The target was a PemK/MazF family toxin from a type II toxin-antitoxin system of Chloroflexota, or possibly one domain of it.

Target sequence: MVSLVARHSGAERLTMVGDIVILPFPYADSADAKPRPTVLLADVGNGRYADWIVCPVTTSKIPHLRAIPISPADLLAGSLDPDSKVRPDRLATLAESRFGNTVARLTDAKLAEILAAVRSQF

Starting binder: MSEEEKRRKRFRKEVRKIVRKYGKKDKKKAKKAIRELLSKYIEEAEKKGEEKYLRALKIMRGNPNAVLDLFAN

Computed backbone of the complex, before any changes:
Amino acid sequence: MVSLVARHSGAERLTMVGDIVILPFPYADSADAKPRPTVLLADVGNGRYADWIVCPVTTSKIPHLRAIPISPADLLAGSLDPDSKVRPDRLATLAESRFGNTVARLTDAKLAEILAAVRSQF
Amino acid sequence: MSEEEKRRKRFRKEVRKIVRKYGKKDKKKAKKAIRELLSKYIEEAEKKGEEKYLRALKIMRGNPNAVLDLFAN
Repeated sequence: MVSLVARHSGAERLTMVGDIVILPFPYADSADAKPRPTVLLADVGNGRYADWIVCPVTTSKIPHLRAIPISPADLLAGSLDPDSKVRPDRLATLAESRFGNTVARLTDAKLAEILAAVRSQF
Repeated sequence: MSEEEKRRKRFRKEVRKIVRKYGKKDKKKAKKAIRELLSKYIEEAEKKGEEKYLRALKIMRGNPNAVLDLFAN
């Protein structure tokens, strides 16, 4: 399996699209930004100051029409709580300086599914 | 199809037209056109009280390069 991936800036070695990172995700209806697994969707910095468009992972059992389940087969690396779901309808931007540990990485197929869901929200 | 769904389909069509017209050759013009388009949709979303959609639109307006990449296909 190829571990090298060509990117514009070369920053992919440590953080890249499809990584799942612990970060303080801000919810619109909450004054409280809680650390949670979060999918990196797009590097929107200029290579010097990295900002990312992201969306959160939740373990809520409350059904949500737009939530996308993540199974172990969807991960190239790492692990998540078995009840994990992505909310591609909950976009935010966050500076890379706010990132905690990378806890998982999505397969290309699952990442593509999530990005398609992001597009369909518009 | 609901009016909301029609508006969103039109938005995606308009974004793709901008990407086809300018995206590879003149990214500065593409980004400007994308920001202008998003400003129209933001205004409408504000009037209709669509707060979650409005937040997503504002993120895209602030990051027109991400819009180009996302809608390139």

The site centred on the target's terminal residue, Phe122, and the helix leading to it, which included Arg119 and Gln121. Alongside lay a hydrophobic patch formed by Val44, Ile53, Leu91 and Ala92, and a charged edge of Arg66, Arg87, Asp89 and Arg90. All structures and outcomes were computed, with each edit judged from a predicted complex and none measured. Edits refer to the binder, and each step was compared with the best design so far, initially the starting sequence.

## Step 1: F11N+F71A

Binder Phe11, in helix 1, lay against target Phe122, while binder Phe71, in helix 4, rested on target Arg119. Replacing both greatly reduced predicted binding. No reliable bound arrangement emerged, probably because the smaller side chains supplied too little nonpolar surface, although the two losses could not be separated.

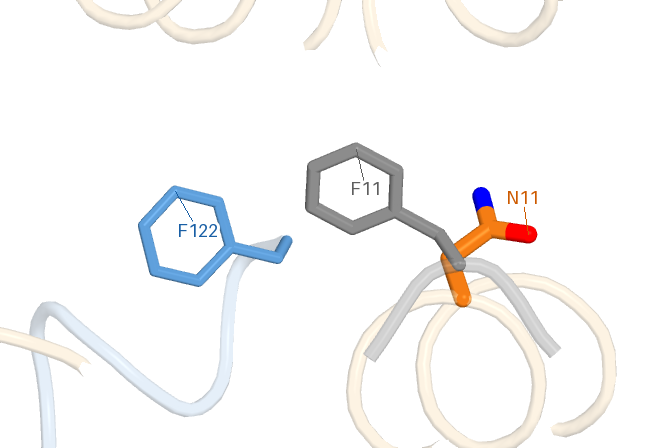
F11N near target Phe122, with the old side chain gray, the new one orange and target residues blue. These views use one predicted model apiece and draw its polar contacts as dashes; a bond that most other predictions lack is treated as absent in the text.

## Step 2: K52R

Binder Lys52, in helix 3, sat near the similarly charged target Arg87 and Arg90. Arginine improved predicted binding and was carried forward. It kept those neighbours but added a salt bridge to target Asp89, suggesting that its longer, broader side chain reached the acid among the basic residues.

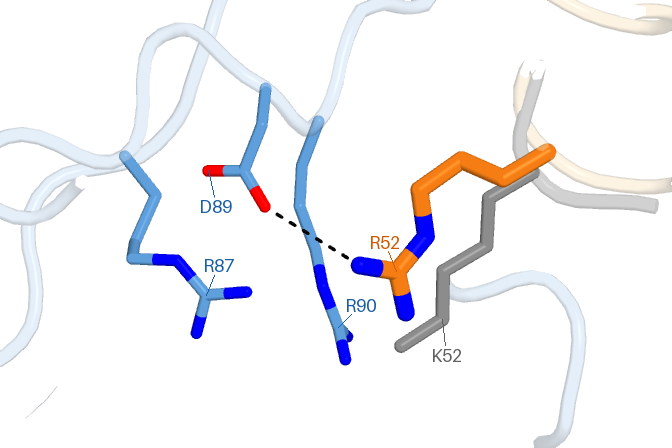
K52R with target Arg87, Asp89 and Arg90.

## Step 3: Y53F+A56R

In binder helix 3, Tyr53 and Ala56 both touched target Phe122, and the tyrosine also hydrogen-bonded to its backbone. Predicted binding fell sharply with these edits. Arg56 made hydrogen bonds to target Gln121, but Phe53 lacked the tyrosine's bond and binder Leu57 lost contact with Phe122. The missing hydroxyl, crowding by arginine, or both may have been responsible.

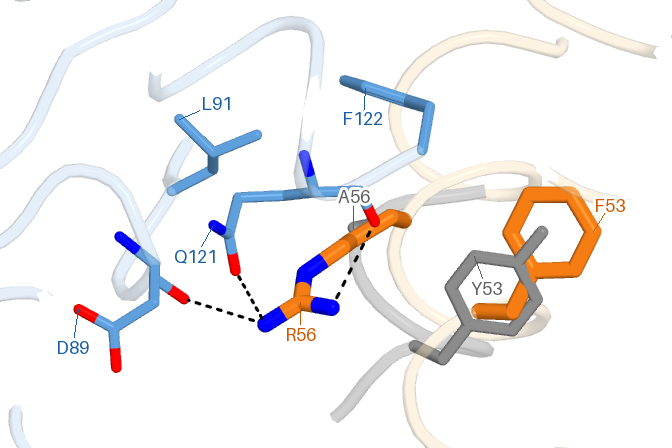
A56R and Y53F with target Asp89, Leu91, Gln121 and Phe122.

## Step 4: A56F+N63E

Binder Ala56 bordered target Phe122, and Asn63, in a binder loop, touched target Val44. The pair of edits brought a large reduction in predicted binding. Phe56 reached target Leu91, Gln121 and Phe122, and Glu63 added target Ile53, but binder Arg8 and Arg12 lost hydrogen bonds to the target backbone. Extra bulk may have displaced the binder, or glutamate may have suited the nonpolar patch poorly.

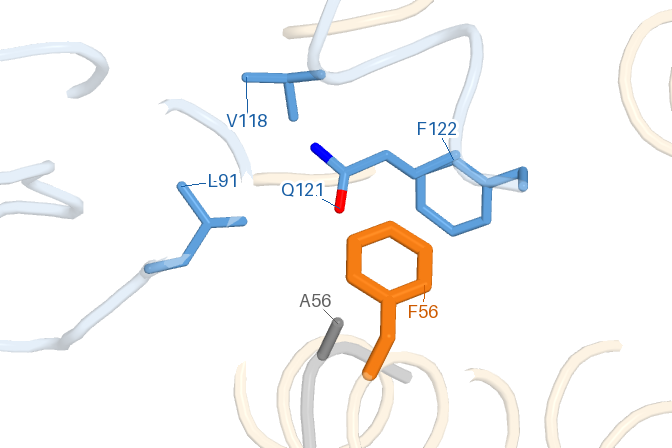
A56F with target Leu91, Val118, Gln121 and Phe122.

## Step 5: R12F+M60A

Binder Arg12, in helix 1, hydrogen-bonded to the backbone of target Ser120, and binder Met60, in helix 3, met target Phe122. Predicted binding was much reduced. Phe12 lay on target Arg119 without that bond, while Ala60 still touched Phe122. Losing either the polar link or methionine's volume could have outweighed the new contacts elsewhere in helix 1.

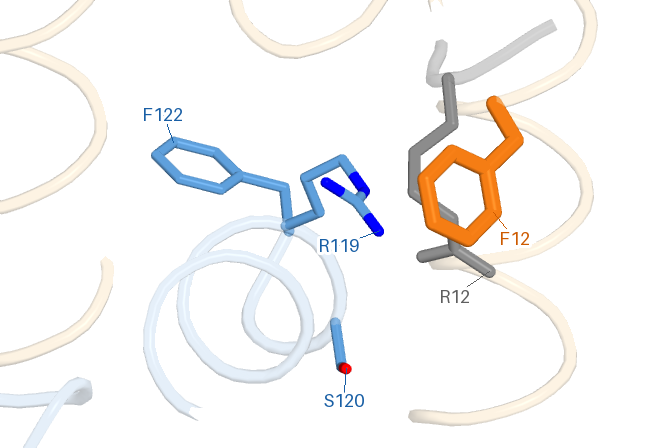
R12F with target Arg119, Ser120 and Phe122.

## Step 6: Y53R

Binder Tyr53, which both contacted target Phe122 and bonded to its backbone, was changed alone. Arginine reduced predicted binding. It touched target Gln121 and Phe122 but made no equivalent hydrogen bond, and helix 1 rearranged its contacts. Tyrosine's combination of ring and hydroxyl appeared to fit better.

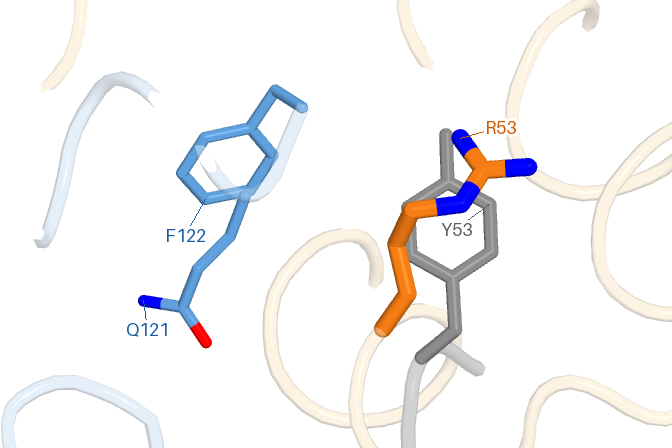
Y53R with target Gln121 and Phe122.

## Step 7: Y53T+L57Y

These edits moved the tyrosine one turn along binder helix 3, where Tyr53 and Leu57 both met target Phe122. The result was a steep drop in predicted binding. Tyr57 took over the backbone hydrogen bond, while Thr53 made no stable target contact. Supplying the bond from another position apparently could not replace the original packing.

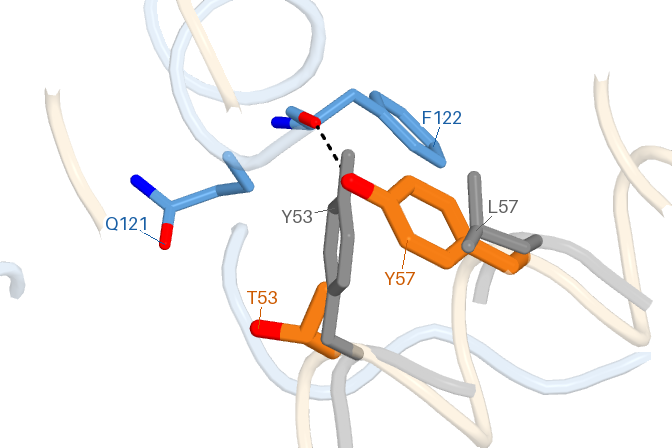
L57Y and Y53T with target Gln121 and Phe122.

## Step 8: L57F

Binder Leu57 offered target Phe122 an aliphatic surface. With phenylalanine there, predicted binding was greatly reduced. The new ring still touched Phe122, but binder Tyr53 and Arg8 lost their hydrogen bonds to the target backbone. The larger side chain probably shifted the terminal residue within its pocket.

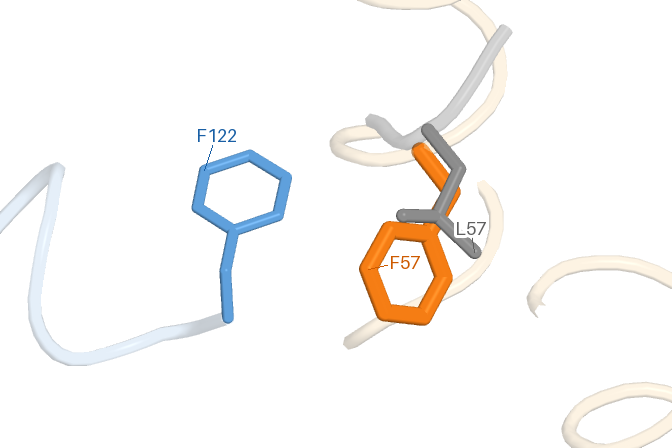
L57F with target Phe122.

## Step 9: M60I

Binder Met60, another neighbour of target Phe122, became isoleucine. Predicted binding declined markedly. Ile60 kept the contact, and binder Ala66 and Phe71 gained others, so the contacts did not explain the decline. A branched side chain may have fitted less well than flexible methionine.

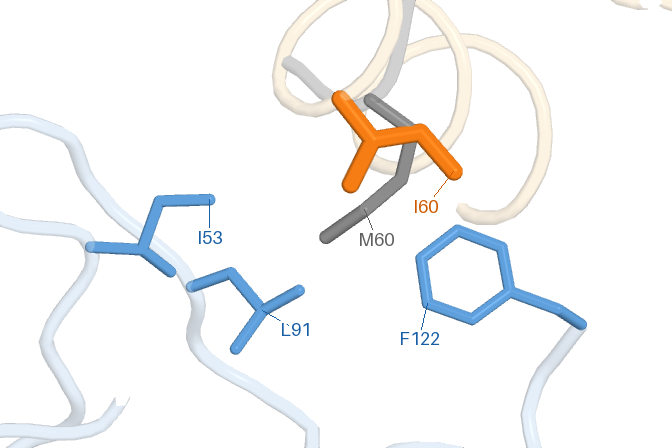
M60I with target Ile53, Leu91 and Phe122.

## Step 10: I59L

Binder Ile59, in helix 3, covered target Ile53, Leu91, Ala92 and Thr93. Its isomer leucine reduced predicted binding. Leu59 retained the nonpolar partners but no longer reached Thr93, suggesting that shape mattered here as well as hydrophobicity.

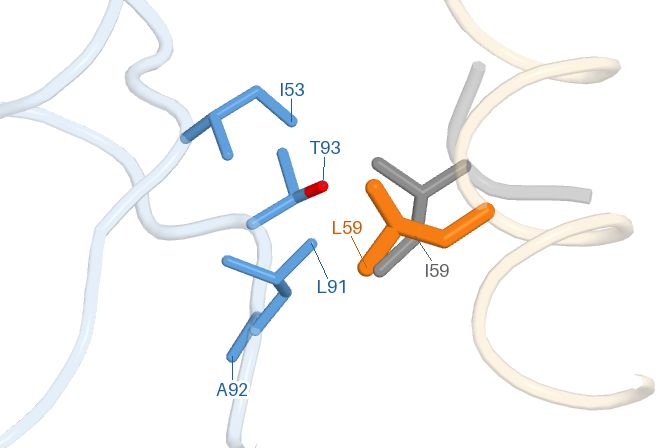
I59L with target Ile53, Leu91, Ala92 and Thr93.

## Step 11: E50D+F71W

Glu50, in a binder loop, had no stable target contact, whereas binder Phe71 lay on target Arg119. Together the edits greatly improved predicted binding, and both were carried forward. Asp50 remained uninvolved, while Trp71 spanned target Arg119 and Phe122. Binder Arg7 now hydrogen-bonded to the backbone of Gln121 and Phe122, as Arg8 and Arg12 lost their backbone bonds. The broad indole ring was a plausible cause, though it was not tested alone.

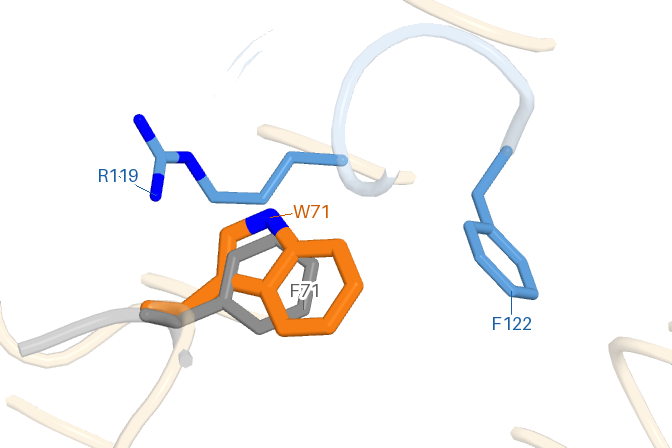
F71W with target Arg119 and Phe122.

## Step 12: R7K+R52M

Binder Arg7 bonded to the backbone of target Gln121 and Phe122, and binder Arg52 paired with target Asp89. Changing both caused a large fall in predicted binding. Lys7 only grazed Phe122, and Met52 touched target Arg90 with no salt bridge. Either lost interaction might have mattered, and lysine's positive charge alone did not preserve the backbone bonds.

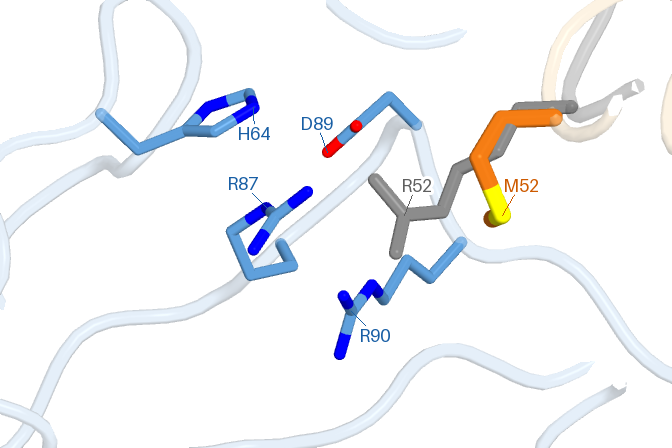
R52M with target His64, Arg87, Asp89 and Arg90.

## Step 13: M60Y

Binder Met60, still against target Phe122, was replaced by tyrosine. This reduced predicted binding substantially. Tyr60 additionally reached target Ile53 and Val118, so the loss was not evident from the contacts. As with isoleucine, a less adaptable side chain may have fitted the space poorly.

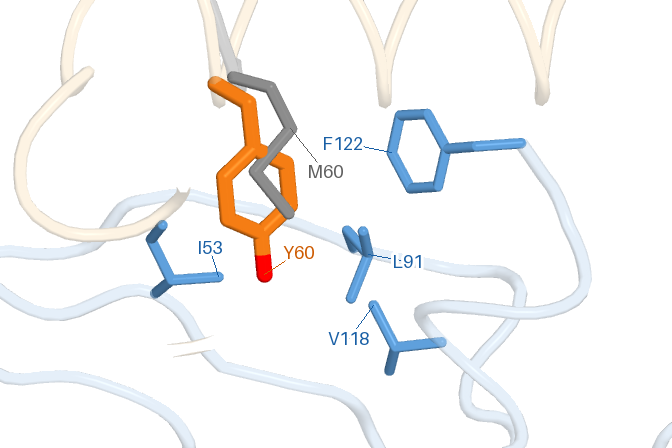
M60Y with target Ile53, Leu91, Val118 and Phe122.

## Step 14: N63I

Binder Asn63 touched target Val44 from the loop after helix 3. Predicted binding was far lower with isoleucine. The complex could not be modelled with confidence, despite the nonpolar surroundings. Asparagine often stabilises turns, so the edit may have disturbed the binder's own shape.

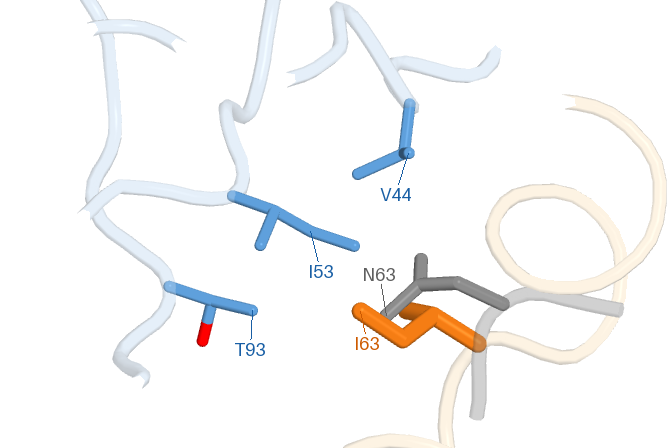
N63I with target Val44, Ile53 and Thr93.

## Step 15: L70Y

Binder Leu70, in helix 4, hydrogen-bonded through its backbone to target Arg119. Tyrosine strongly reduced predicted binding. The binder's placement became uncertain, and since tyrosine could make the same backbone bond, the cause more likely lay in side-chain packing.

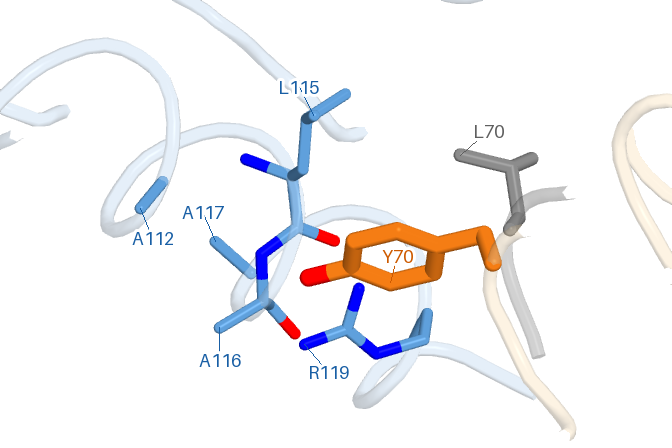
L70Y, overlaid on the earlier design's pose, with target Ala112, Leu115, Ala116, Ala117 and Arg119.

## Step 16: M60R+L70K

Basic residues replaced binder Met60, beside target Phe122, and binder Leu70, whose backbone bonded to target Arg119. A large loss of predicted binding followed. No dependable complex was obtained. Charge in the nonpolar pocket or near Arg119 could have been costly, but uncharged replacements had also fared badly at both positions, so shape may have sufficed.

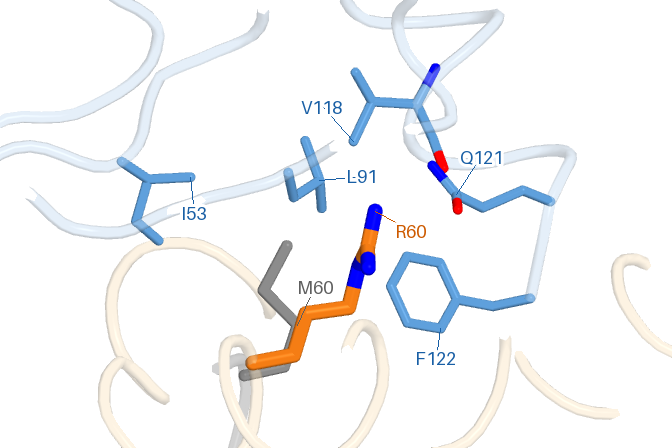
M60R, overlaid on the earlier design's pose, with target Ile53, Leu91, Val118, Gln121 and Phe122.

## Step 17: L57Y

Binder Leu57, against target Phe122, became tyrosine, this time with Tyr53 retained. Predicted binding was again greatly reduced. Tyr57 touched Phe122 without a hydrogen bond, and binder Arg52 lost its salt bridge to target Asp89. As with phenylalanine, an aromatic ring here seemed to disturb neighbouring interactions.

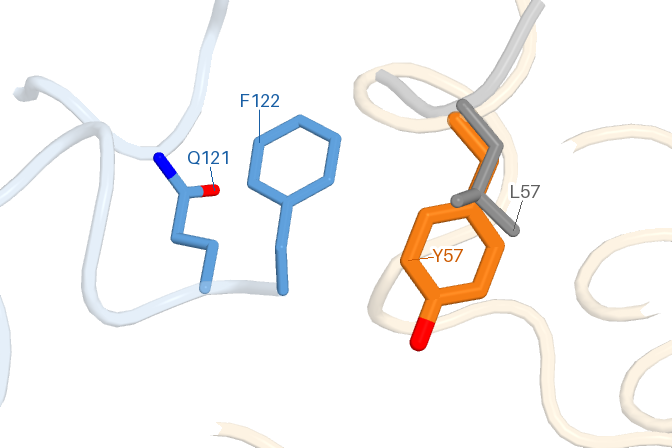
L57Y with target Gln121 and Phe122.

## Step 18: R7E+R55Y

Binder Arg7 bonded to the target's terminal backbone, while binder Arg55, in helix 3, only brushed target Leu91. These edits cut predicted binding severely. The model found no convincing placement. Glutamate could not donate arginine's hydrogen bonds and might have been repelled by the terminal carboxylate, although Tyr55 may also have contributed.

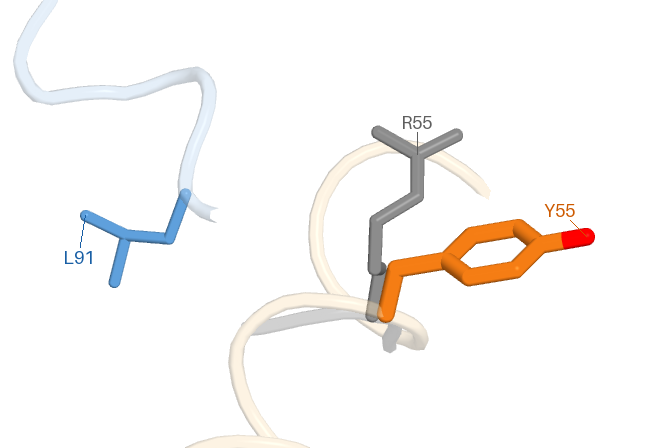
R55Y, overlaid on the earlier design's pose, with target Leu91.

## The best design and the target's preferences

The best design overall came from step 11 and carried E50D+K52R+F71W. Its predicted binding was greatly improved over the start, and its interface was modelled with confidence.

Final binder: MSEEEKRRKRFRKEVRKIVRKYGKKDKKKAKKAIRELLSKYIEEAEKKGDERYLRALKIMRGNPNAVLDLWAN

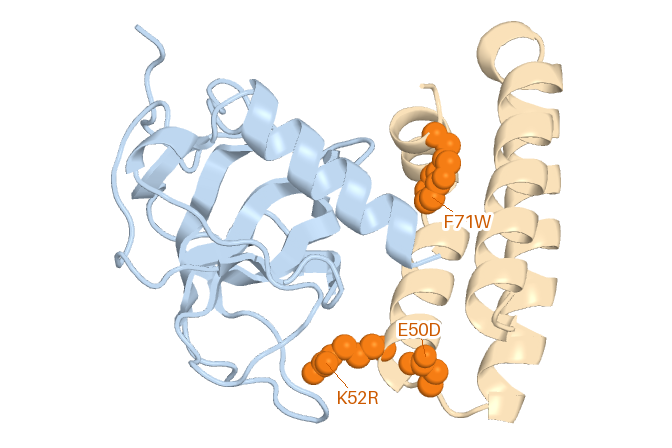
The whole final complex, with the target pale blue, the binder pale orange and the side chains that differ from the start as orange spheres.

The predictions favoured a closely fitted pocket around target Phe122, lined by binder Phe11, Tyr53, Ala56, Leu57, Met60 and Trp71. Position 57 preferred leucine to an aromatic ring, and position 60 preferred flexible methionine. A small residue at 56 and aromatics at 11 and 71, with tryptophan spanning target Arg119 and Phe122, were supported only by combined edits.

Around this pocket, the models favoured Tyr53 and, less certainly, Arg7 as hydrogen-bond donors to the target's terminal backbone, and Arg52 as a partner for target Asp89. Isoleucine at 59 suited the hydrophobic patch, while Asn63 and Leu70 were best retained. The changes to avoid were those that crowded or hollowed the pocket, put charge inside it, or removed these polar links, since additional contacts alone did not ensure better predicted binding.